# A nanobody against a bacterial cytochrome c

Our starting design was a nanobody of 113 residues, and its target was a cytochrome c from Hyphomicrobiales, possibly one domain of a larger protein. At the outset, the model could not place it on the target with confidence. Every structure and binding outcome here was computed, not measured.

The target sequence: MSLLLAAGLVSASSASAQTQKEEHEEQKVTLRAIMSHLGAEYLRLTNALLIDDFKALQESAKAIEGHPLPDEIIAAIKDKLGKSFHGFERVDEESHRAAADLARRAAAKDIVGAAKAFGSLAQGCVSCHKQFRATLRPLSD

The starting nanobody: DVQLVESGGGLVQPGGSLRLSCAASESISGIKLLAWYRQGPGEQRELVAVIWASGSALYADSVKGRFTISRDNAKNMVYLLMSNLRPEDTAVYYCNRNGKKPWGQGTQVTVSS

Predicted starting complex, target first:
Amino acid sequence: MSLLLAAGLVSASSASAQTQKEEHEEQKVTLRAIMSHLGAEYLRLTNALLIDDFKALQESAKAIEGHPLPDEIIAAIKDKLGKSFHGFERVDEESHRAAADLARRAAAKDIVGAAKAFGSLAQGCVSCHKQFRATLRPLSD
Amino acid sequence: DVQLVESGGGLVQPGGSLRLSCAASESISGIKLLAWYRQGPGEQRELVAVIWASGSALYADSVKGRFTISRDNAKNMVYLLMSNLRPEDTAVYYCNRNGKKPWGQGTQVTVSS
Repeated sequence: MSLLLAAGLVSASSASAQTQKEEHEEQKVTLRAIMSHLGAEYLRLTNALLIDDFKALQESAKAIEGHPLPDEIIAAIKDKLGKSFHGFERVDEESHRAAADLARRAAAKDIVGAAKAFGSLAQGCVSCHKQFRATLRPLSD
Repeated sequence: DVQLVESGGGLVQPGGSLRLSCAASESISGIKLLAWYRQGPGEQRELVAVIWASGSALYADSVKGRFTISRDNAKNMVYLLMSNLRPEDTAVYYCNRNGKKPWGQGTQVTVSS
């Protein structure tokens, strides 16, 4: 039977034994947790777009639009980025506007306009990650 | 600035439940993020749960599955339902709009056998 598969799962648990350097962060809301939660909303948005579910599309777009980072996370990002924080703010604002536009298009049942706003939102997400993920990675760990 | 007043704390046995309330002085329907924080004895204030305007919520790992944050925009209230309470949940709990000063007085939760 599948005893060898169980042994494989056991080896995965040893990675968690590599010391909890940030033991207090395990008990706190982290940038990774917030971005993972936002990613789940993005997946709901994508599905709603594909099946023309305008109610769900509007709800998911509003969830993304109204999803500011907690101030303690913003402060940590500002400390890490310094002067580059203004670039972070610009990309965040562009993504926010795209999500707001998407919500308006969903309310108007304009699926083609919603698809265009979805593309703009995706570009904002990618732009932020391309510019800032490497620098901000320590805040996620 | 909106003012937020916490209430509902008290003494409770381990495994017990409490519901904290937060009354806002203004409409919260336009407030994008509301949160509960807590500060234990000798500890720094920490973020416990957030709720966005959409009703979406996120929790610190230490309380996930035991606490539920909610908001009632019609009543201008934010709630924290705490269940299966543990001694390490002992703290002063604060309701705040994304860490903005000033902080309220908070409400004391004490979990003791």

Numbering runs sequentially along each chain, without an antibody scheme. Each trial was made from, and compared with, the best design so far, which we will call the working design.

## 1. Leu33Arg/Val50Thr

We began with the binder's Leu33 in CDR1 and Val50 in CDR2, neither with reliable contacts. Following Leu33Arg/Val50Thr, the binder was predicted to bind more weakly. Two hydrophobic side chains had become polar, but without a dependable pose we could blame neither.

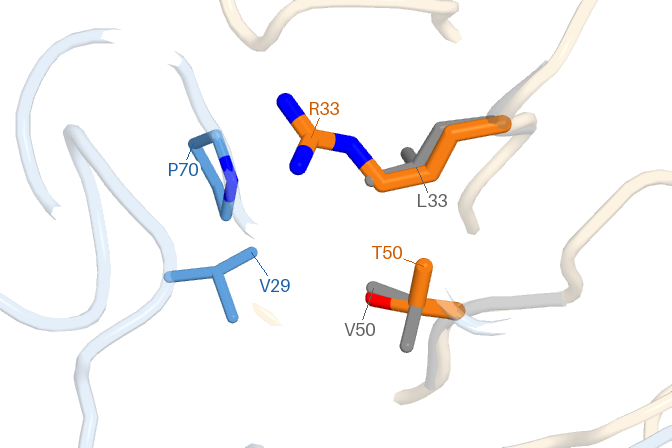
Leu33Arg/Val50Thr near target Val29 and Pro70, with the old binder laid onto the new pose, old side chains gray, new ones orange and target residues blue. Throughout, dashed lines are the polar contacts of just the one model drawn; some don't hold up in repeat predictions, and the text doesn't count them.

## 2. Ser56Gly

Ser56Gly removed a CDR2 side chain that had no established partner. When we put it into the binder, predicted affinity fell. Glycine gives up a hydroxyl and loosens the backbone, but the placement stayed too uncertain to say whether either mattered.

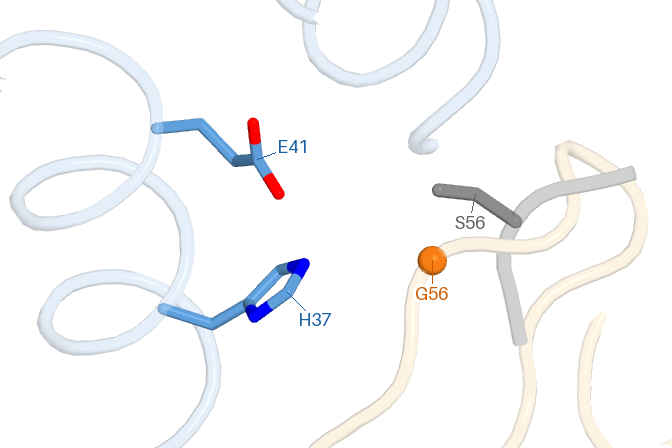
Ser56Gly with target His37 and Glu41.

## 3. Trp52Val

Trp52Val swapped a large CDR2 ring, its contacts still unknown, for a small branched side chain. What we saw was looser predicted binding. No clear pose emerged, so lost aromatic surface was only a possible reason.

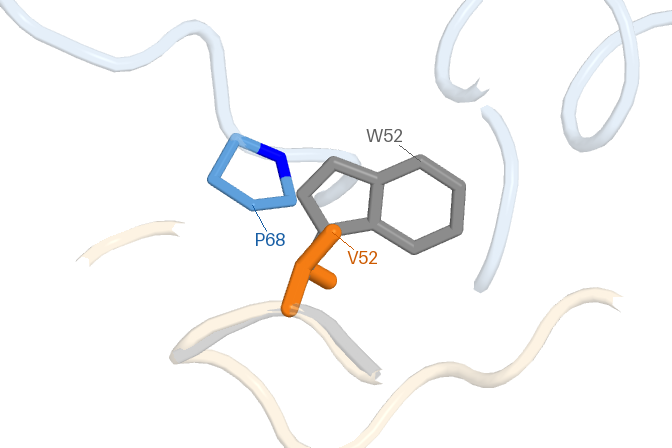
Trp52Val near target Pro68, with the old binder laid onto the new pose.

## 4. Asn98Trp

In CDR3, Asn98Trp put a bulky ring in place of an amide with no assigned contacts. Modelled binding deteriorated. The binder again lacked a reliable position, leaving the loss unexplained.

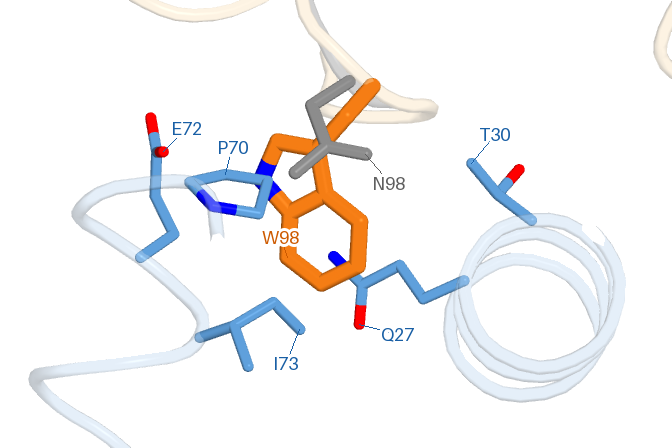
Asn98Trp near target Pro70, Glu72 and Ile73, with the old binder laid onto the new pose.

## 5. Lys32Tyr/Trp52Gln

Lys32Tyr/Trp52Gln added a ring to CDR1 and took one from CDR2, at positions without known partners. This binder was expected to bind more weakly. Its pose was unresolved, and the two effects could not be separated.

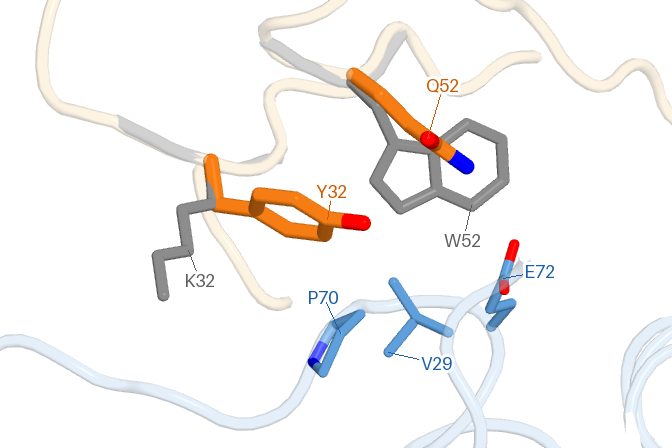
Lys32Tyr/Trp52Gln near target Val29, Pro70 and Glu72, with the old binder laid onto the new pose.

## 6. Trp52Thr

Trp52Thr gave that same unplaced CDR2 position a small polar side chain. Computed affinity fell, and the pose remained uncertain. Every replacement of Trp52 had now fared worse, suggesting that the ring was useful. We still had the starting design.

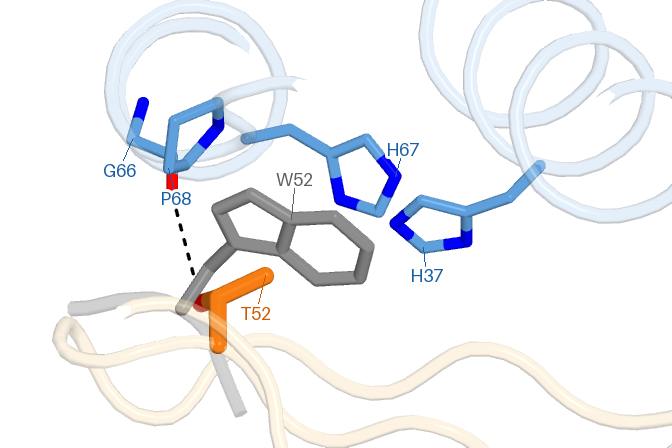
Trp52Thr with target His37, Gly66, His67 and Pro68.

## 7. Tyr59Thr

Tyr59Thr shortened another CDR2 aromatic whose contacts were undefined. We saw tighter predicted binding, and this became the working design. The binder now had a credible pose, with Thr59 just grazing target Val29. So faint a contact hardly explained the gain; perhaps the tyrosine had hindered docking.

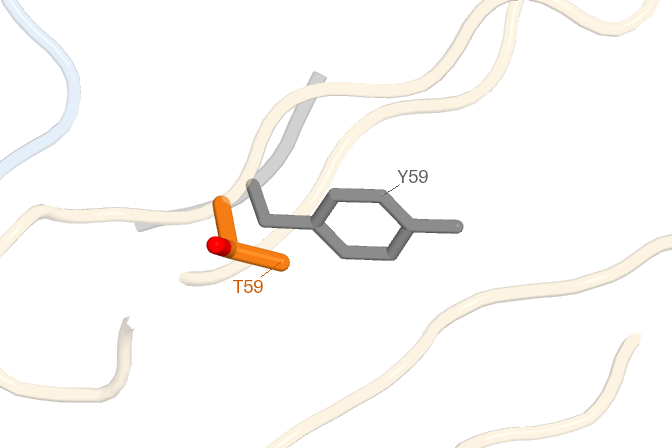
Tyr59Thr, with no target residue close enough to be drawn.

## 8. Thr59Glu

Thr59Glu put a negative charge on the residue that brushed target Val29. Predicted binding remained comparable. Glu59 made no lasting contact with the target, suggesting that the light touch was dispensable here. We kept threonine.

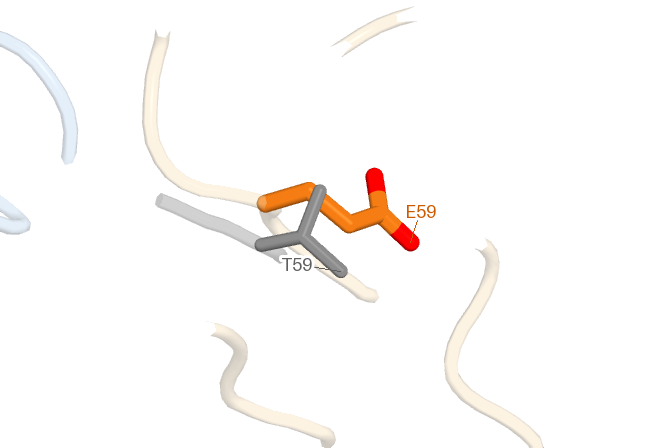
Thr59Glu, with no target residue near enough to be shown.

## 9. Leu58Val

Next door in CDR2, Leu58 rested against Ala33 and Ile34 on a target helix. Following Leu58Val, the binder was predicted to bind far more strongly, and we carried the mutation forward.

Val58 kept both contacts and added target His37. Elsewhere, hydrogen bonds formed from binder Arg38 to target Gln27, from binder Ser56 to target His37, and between the backbones of binder Leu47 and target Val29. Binder Lys32, Trp52 and Ser62 loosened their holds on target Pro68, His37 and Gln27, respectively. The shorter side chain probably let the whole binder settle differently against the helix.

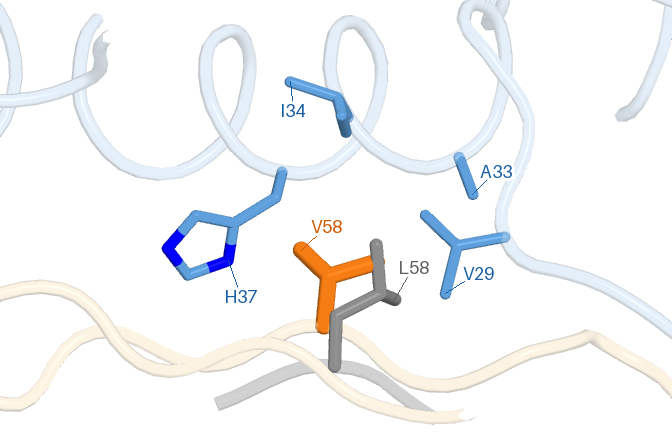
Leu58Val with target Val29, Ala33, Ile34 and His37.

## 10. Ser56Ala

Binder Ser56 now lay against target His37 and hydrogen-bonded to both it and Glu41. When we put in Ser56Ala, predicted affinity fell sharply.

Ala56 only skimmed His37. Binder Lys32 regained target Pro68, but the hydrogen bonds from binder Arg38 and Leu47 disappeared, as did Leu47's contact with target Glu72. Keeping the side chain's carbon while removing its hydroxyl seemed to unsettle the wider interface.

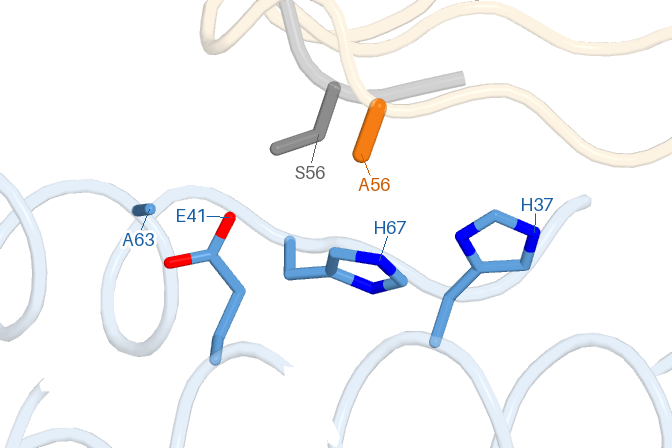
Ser56Ala with target His37, Glu41, Ala63 and His67.

## 11. Val50Tyr/Val58Trp

Val50Tyr/Val58Trp enlarged two CDR2 valines: Val50 brushed target Pro70, while Val58 sat against target Ala33, Ile34 and His37. We saw much looser predicted binding. The binder lost its defined pose, plausibly through crowding, although either ring could have been responsible.

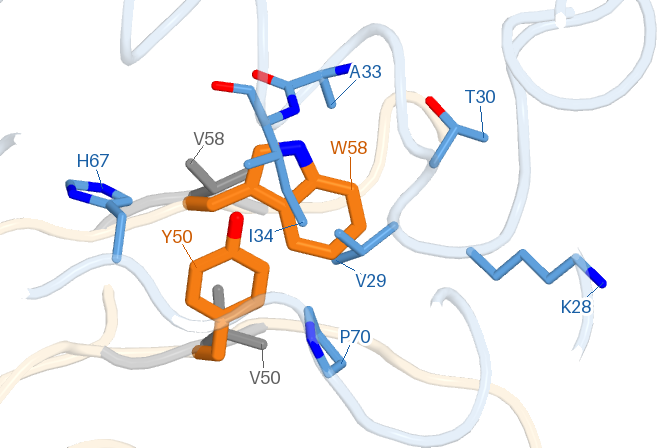
Val50Tyr/Val58Trp laid onto the earlier pose, near target Val29, Ala33, Ile34 and Pro70.

## 12. Lys32Tyr/Thr59Arg

Binder Lys32 lightly touched target Pro68, and Thr59 grazed target Val29 and Ala33. After Lys32Tyr/Thr59Arg, modelled binding deteriorated greatly. No reliable pose survived. Both pairs containing Lys32Tyr had done poorly, but it was never tested alone.

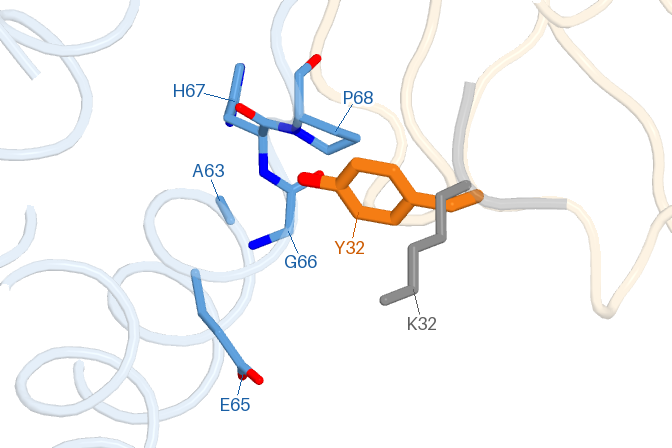
Lys32Tyr laid onto the earlier pose, near target Gly66, His67 and Pro68.

## 13. Thr59Asn

Thr59Asn replaced the branched side chain beside target Val29 and Ala33 with an amide. The binder was predicted to bind far more weakly.

Asn59 still brushed Val29. Binder Lys32 gained target Gly66 and Pro68, and binder Asn98 bonded to the backbone of target Leu69. However, the Arg38 and Leu47 hydrogen bonds went, along with Val58's contact to target Ile34. Since glutamate had been tolerated before Leu58Val, position 59 may act indirectly, in a way that depends on its neighbors.

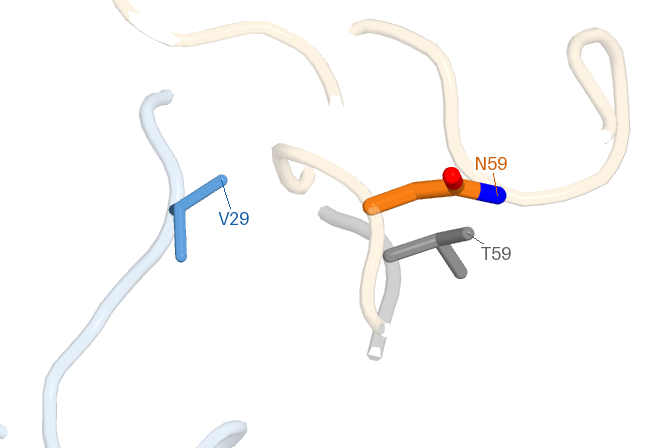
Thr59Asn with target Val29.

## 14. Ser56Gly/Asn98Gly

Binder Ser56 hydrogen-bonded to target His37 and Glu41. Binder Asn98 lay against target Pro70 and Asp71, bonding to the latter's side chain and backbone. With Ser56Gly/Asn98Gly, predicted affinity rose, giving us a new working design.

Gly56 merely grazed His37, while Gly98 made a backbone-to-backbone hydrogen bond with Asp71. Binder Lys32 and Leu33 gained contacts with target Pro68 and Leu69, and binder Tyr37 bonded to target Glu72. Binder Leu47 and Val58 let go of target Glu72 and Ile34. The glycines may have allowed a closer approach to the proline-containing loop. Ser56Gly alone had hurt the starting design, but that different background could not tell us which mutation helped here.

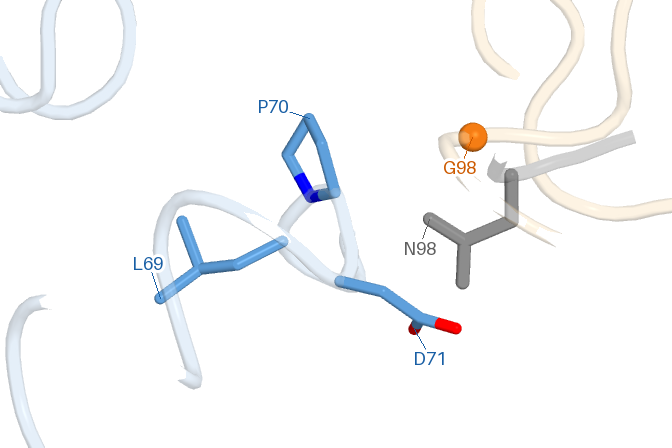
Asn98Gly with target Leu69, Pro70 and Asp71.

## 15. Gly56Ala/Gly98Ala

Gly56Ala/Gly98Ala added a methyl to each glycine, one brushing target His37 and the other bonded to the backbone of target Asp71. We saw looser predicted binding.

Ala98 kept that bond and added target Pro70, and Ala56 grazed target His37 and Glu41, but binder Trp52 lost its contact with His37. One or both positions may have needed glycine's small size or backbone freedom.

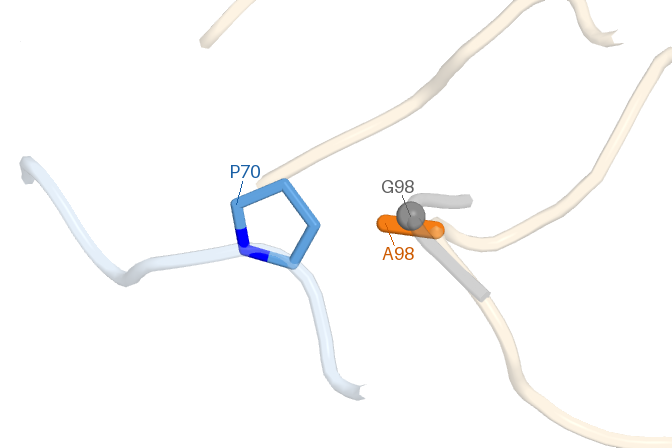
Gly98Ala with target Pro70.

## 16. Leu33Asn

In CDR1, Leu33 nestled against target Pro68, Leu69 and Pro70. After Leu33Asn, computed binding deteriorated severely. Asn33 made a hydrogen bond to the backbone of Pro68 but lost the packing. That bond apparently could not replace hydrophobic cover on this loop, a reading also consistent with the earlier pair containing Leu33Arg.

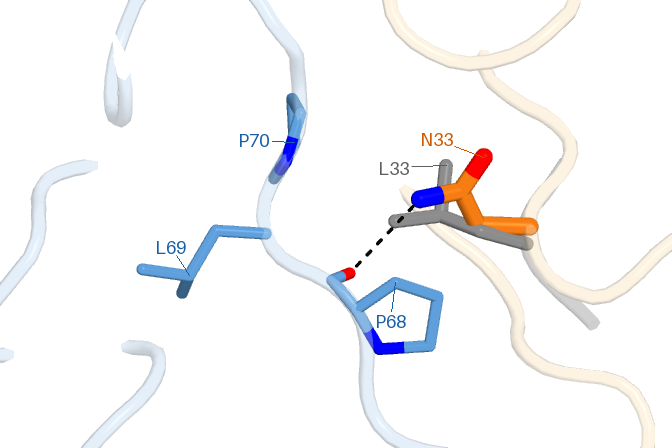
Leu33Asn with target Pro68, Leu69 and Pro70.

## 17. Val50Glu/Ser54Asp

Val50Glu/Ser54Asp put two acids into CDR2, where Val50 brushed target Val29 and Pro70, and Ser54 rested on target Ala63. This binder was predicted to bind far more weakly, and it could no longer be placed reliably. Burying charge against nonpolar residues, or repulsion from target Glu41, could explain this, though neither mutation was isolated.

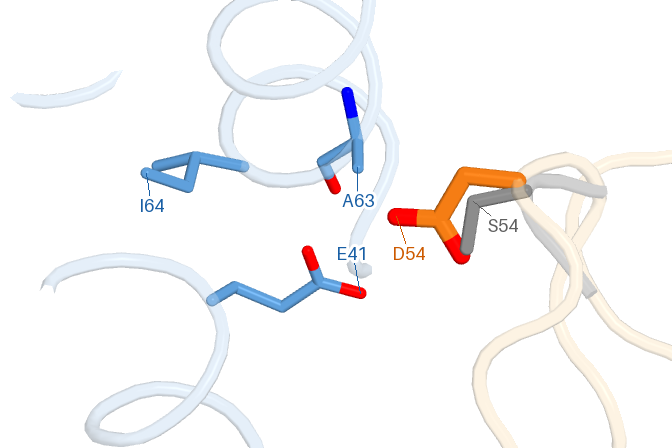
Ser54Asp laid onto the earlier pose, near target Glu41, Ala63 and Ile64.

## What this target wants from a binder

The best design came from trial 14 and carried Ser56Gly/Leu58Val/Tyr59Thr/Asn98Gly. It had a confident modelled interface and was predicted to bind far better than the start.

Its sequence: DVQLVESGGGLVQPGGSLRLSCAASESISGIKLLAWYRQGPGEQRELVAVIWASGGAVTADSVKGRFTISRDNAKNMVYLLMSNLRPEDTAVYYCNRGGKKPWGQGTQVTVSS

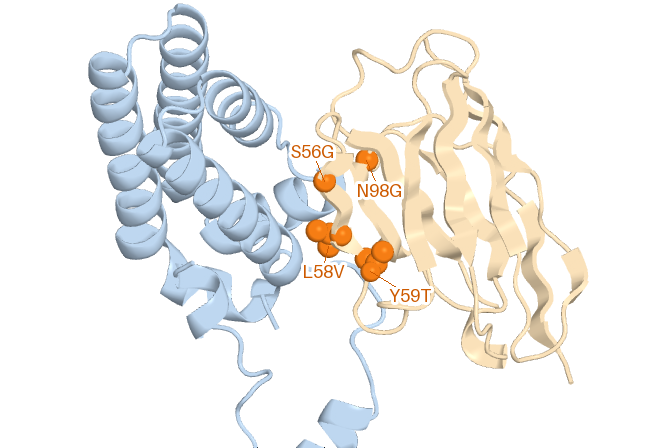
The final complex, with the target pale blue, the binder pale orange and side chains that differ from the start as orange spheres.

The predictions favored a hydrophobic center. Binder Leu33 covered the target's Pro68, Leu69 and Pro70, with Lys32 also against Pro68. Binder Trp52 spanned target Ile34, His37, His67 and Pro68, and bonded to the Pro68 backbone. Position 58 did best with a compact valine against target Val29, Ala33 and His37.

Around that center, they favored small residues: threonine at binder position 59, the glycine pair at 56 and 98, and the original Val50 and Ser54. In CDR3, Gly98 bonded to the backbone of target Asp71, while Lys100 formed a salt bridge with its side chain.

The unmutated framework supplied much of the modelled interface. Binder Tyr37 bonded to target Glu72, and binder Leu47 met target Val29 and Pro70. Along the target loop from Glu25 to Lys28, binder Arg86 paired with Glu25, Asp61 and Ser62 bonded to the Glu26 backbone, Arg38 and Ser62 bonded to Gln27, and Ala60 lay against Lys28.

The predictions argued against polar residues at binder position 33, smaller ones at 52, alanine at 56 and asparagine at 59. They also disfavored paired aromatics at 50 and 58 and paired acids at 50 and 54. Above all, they favored keeping the central hydrophobic contacts while trimming the side chains around them.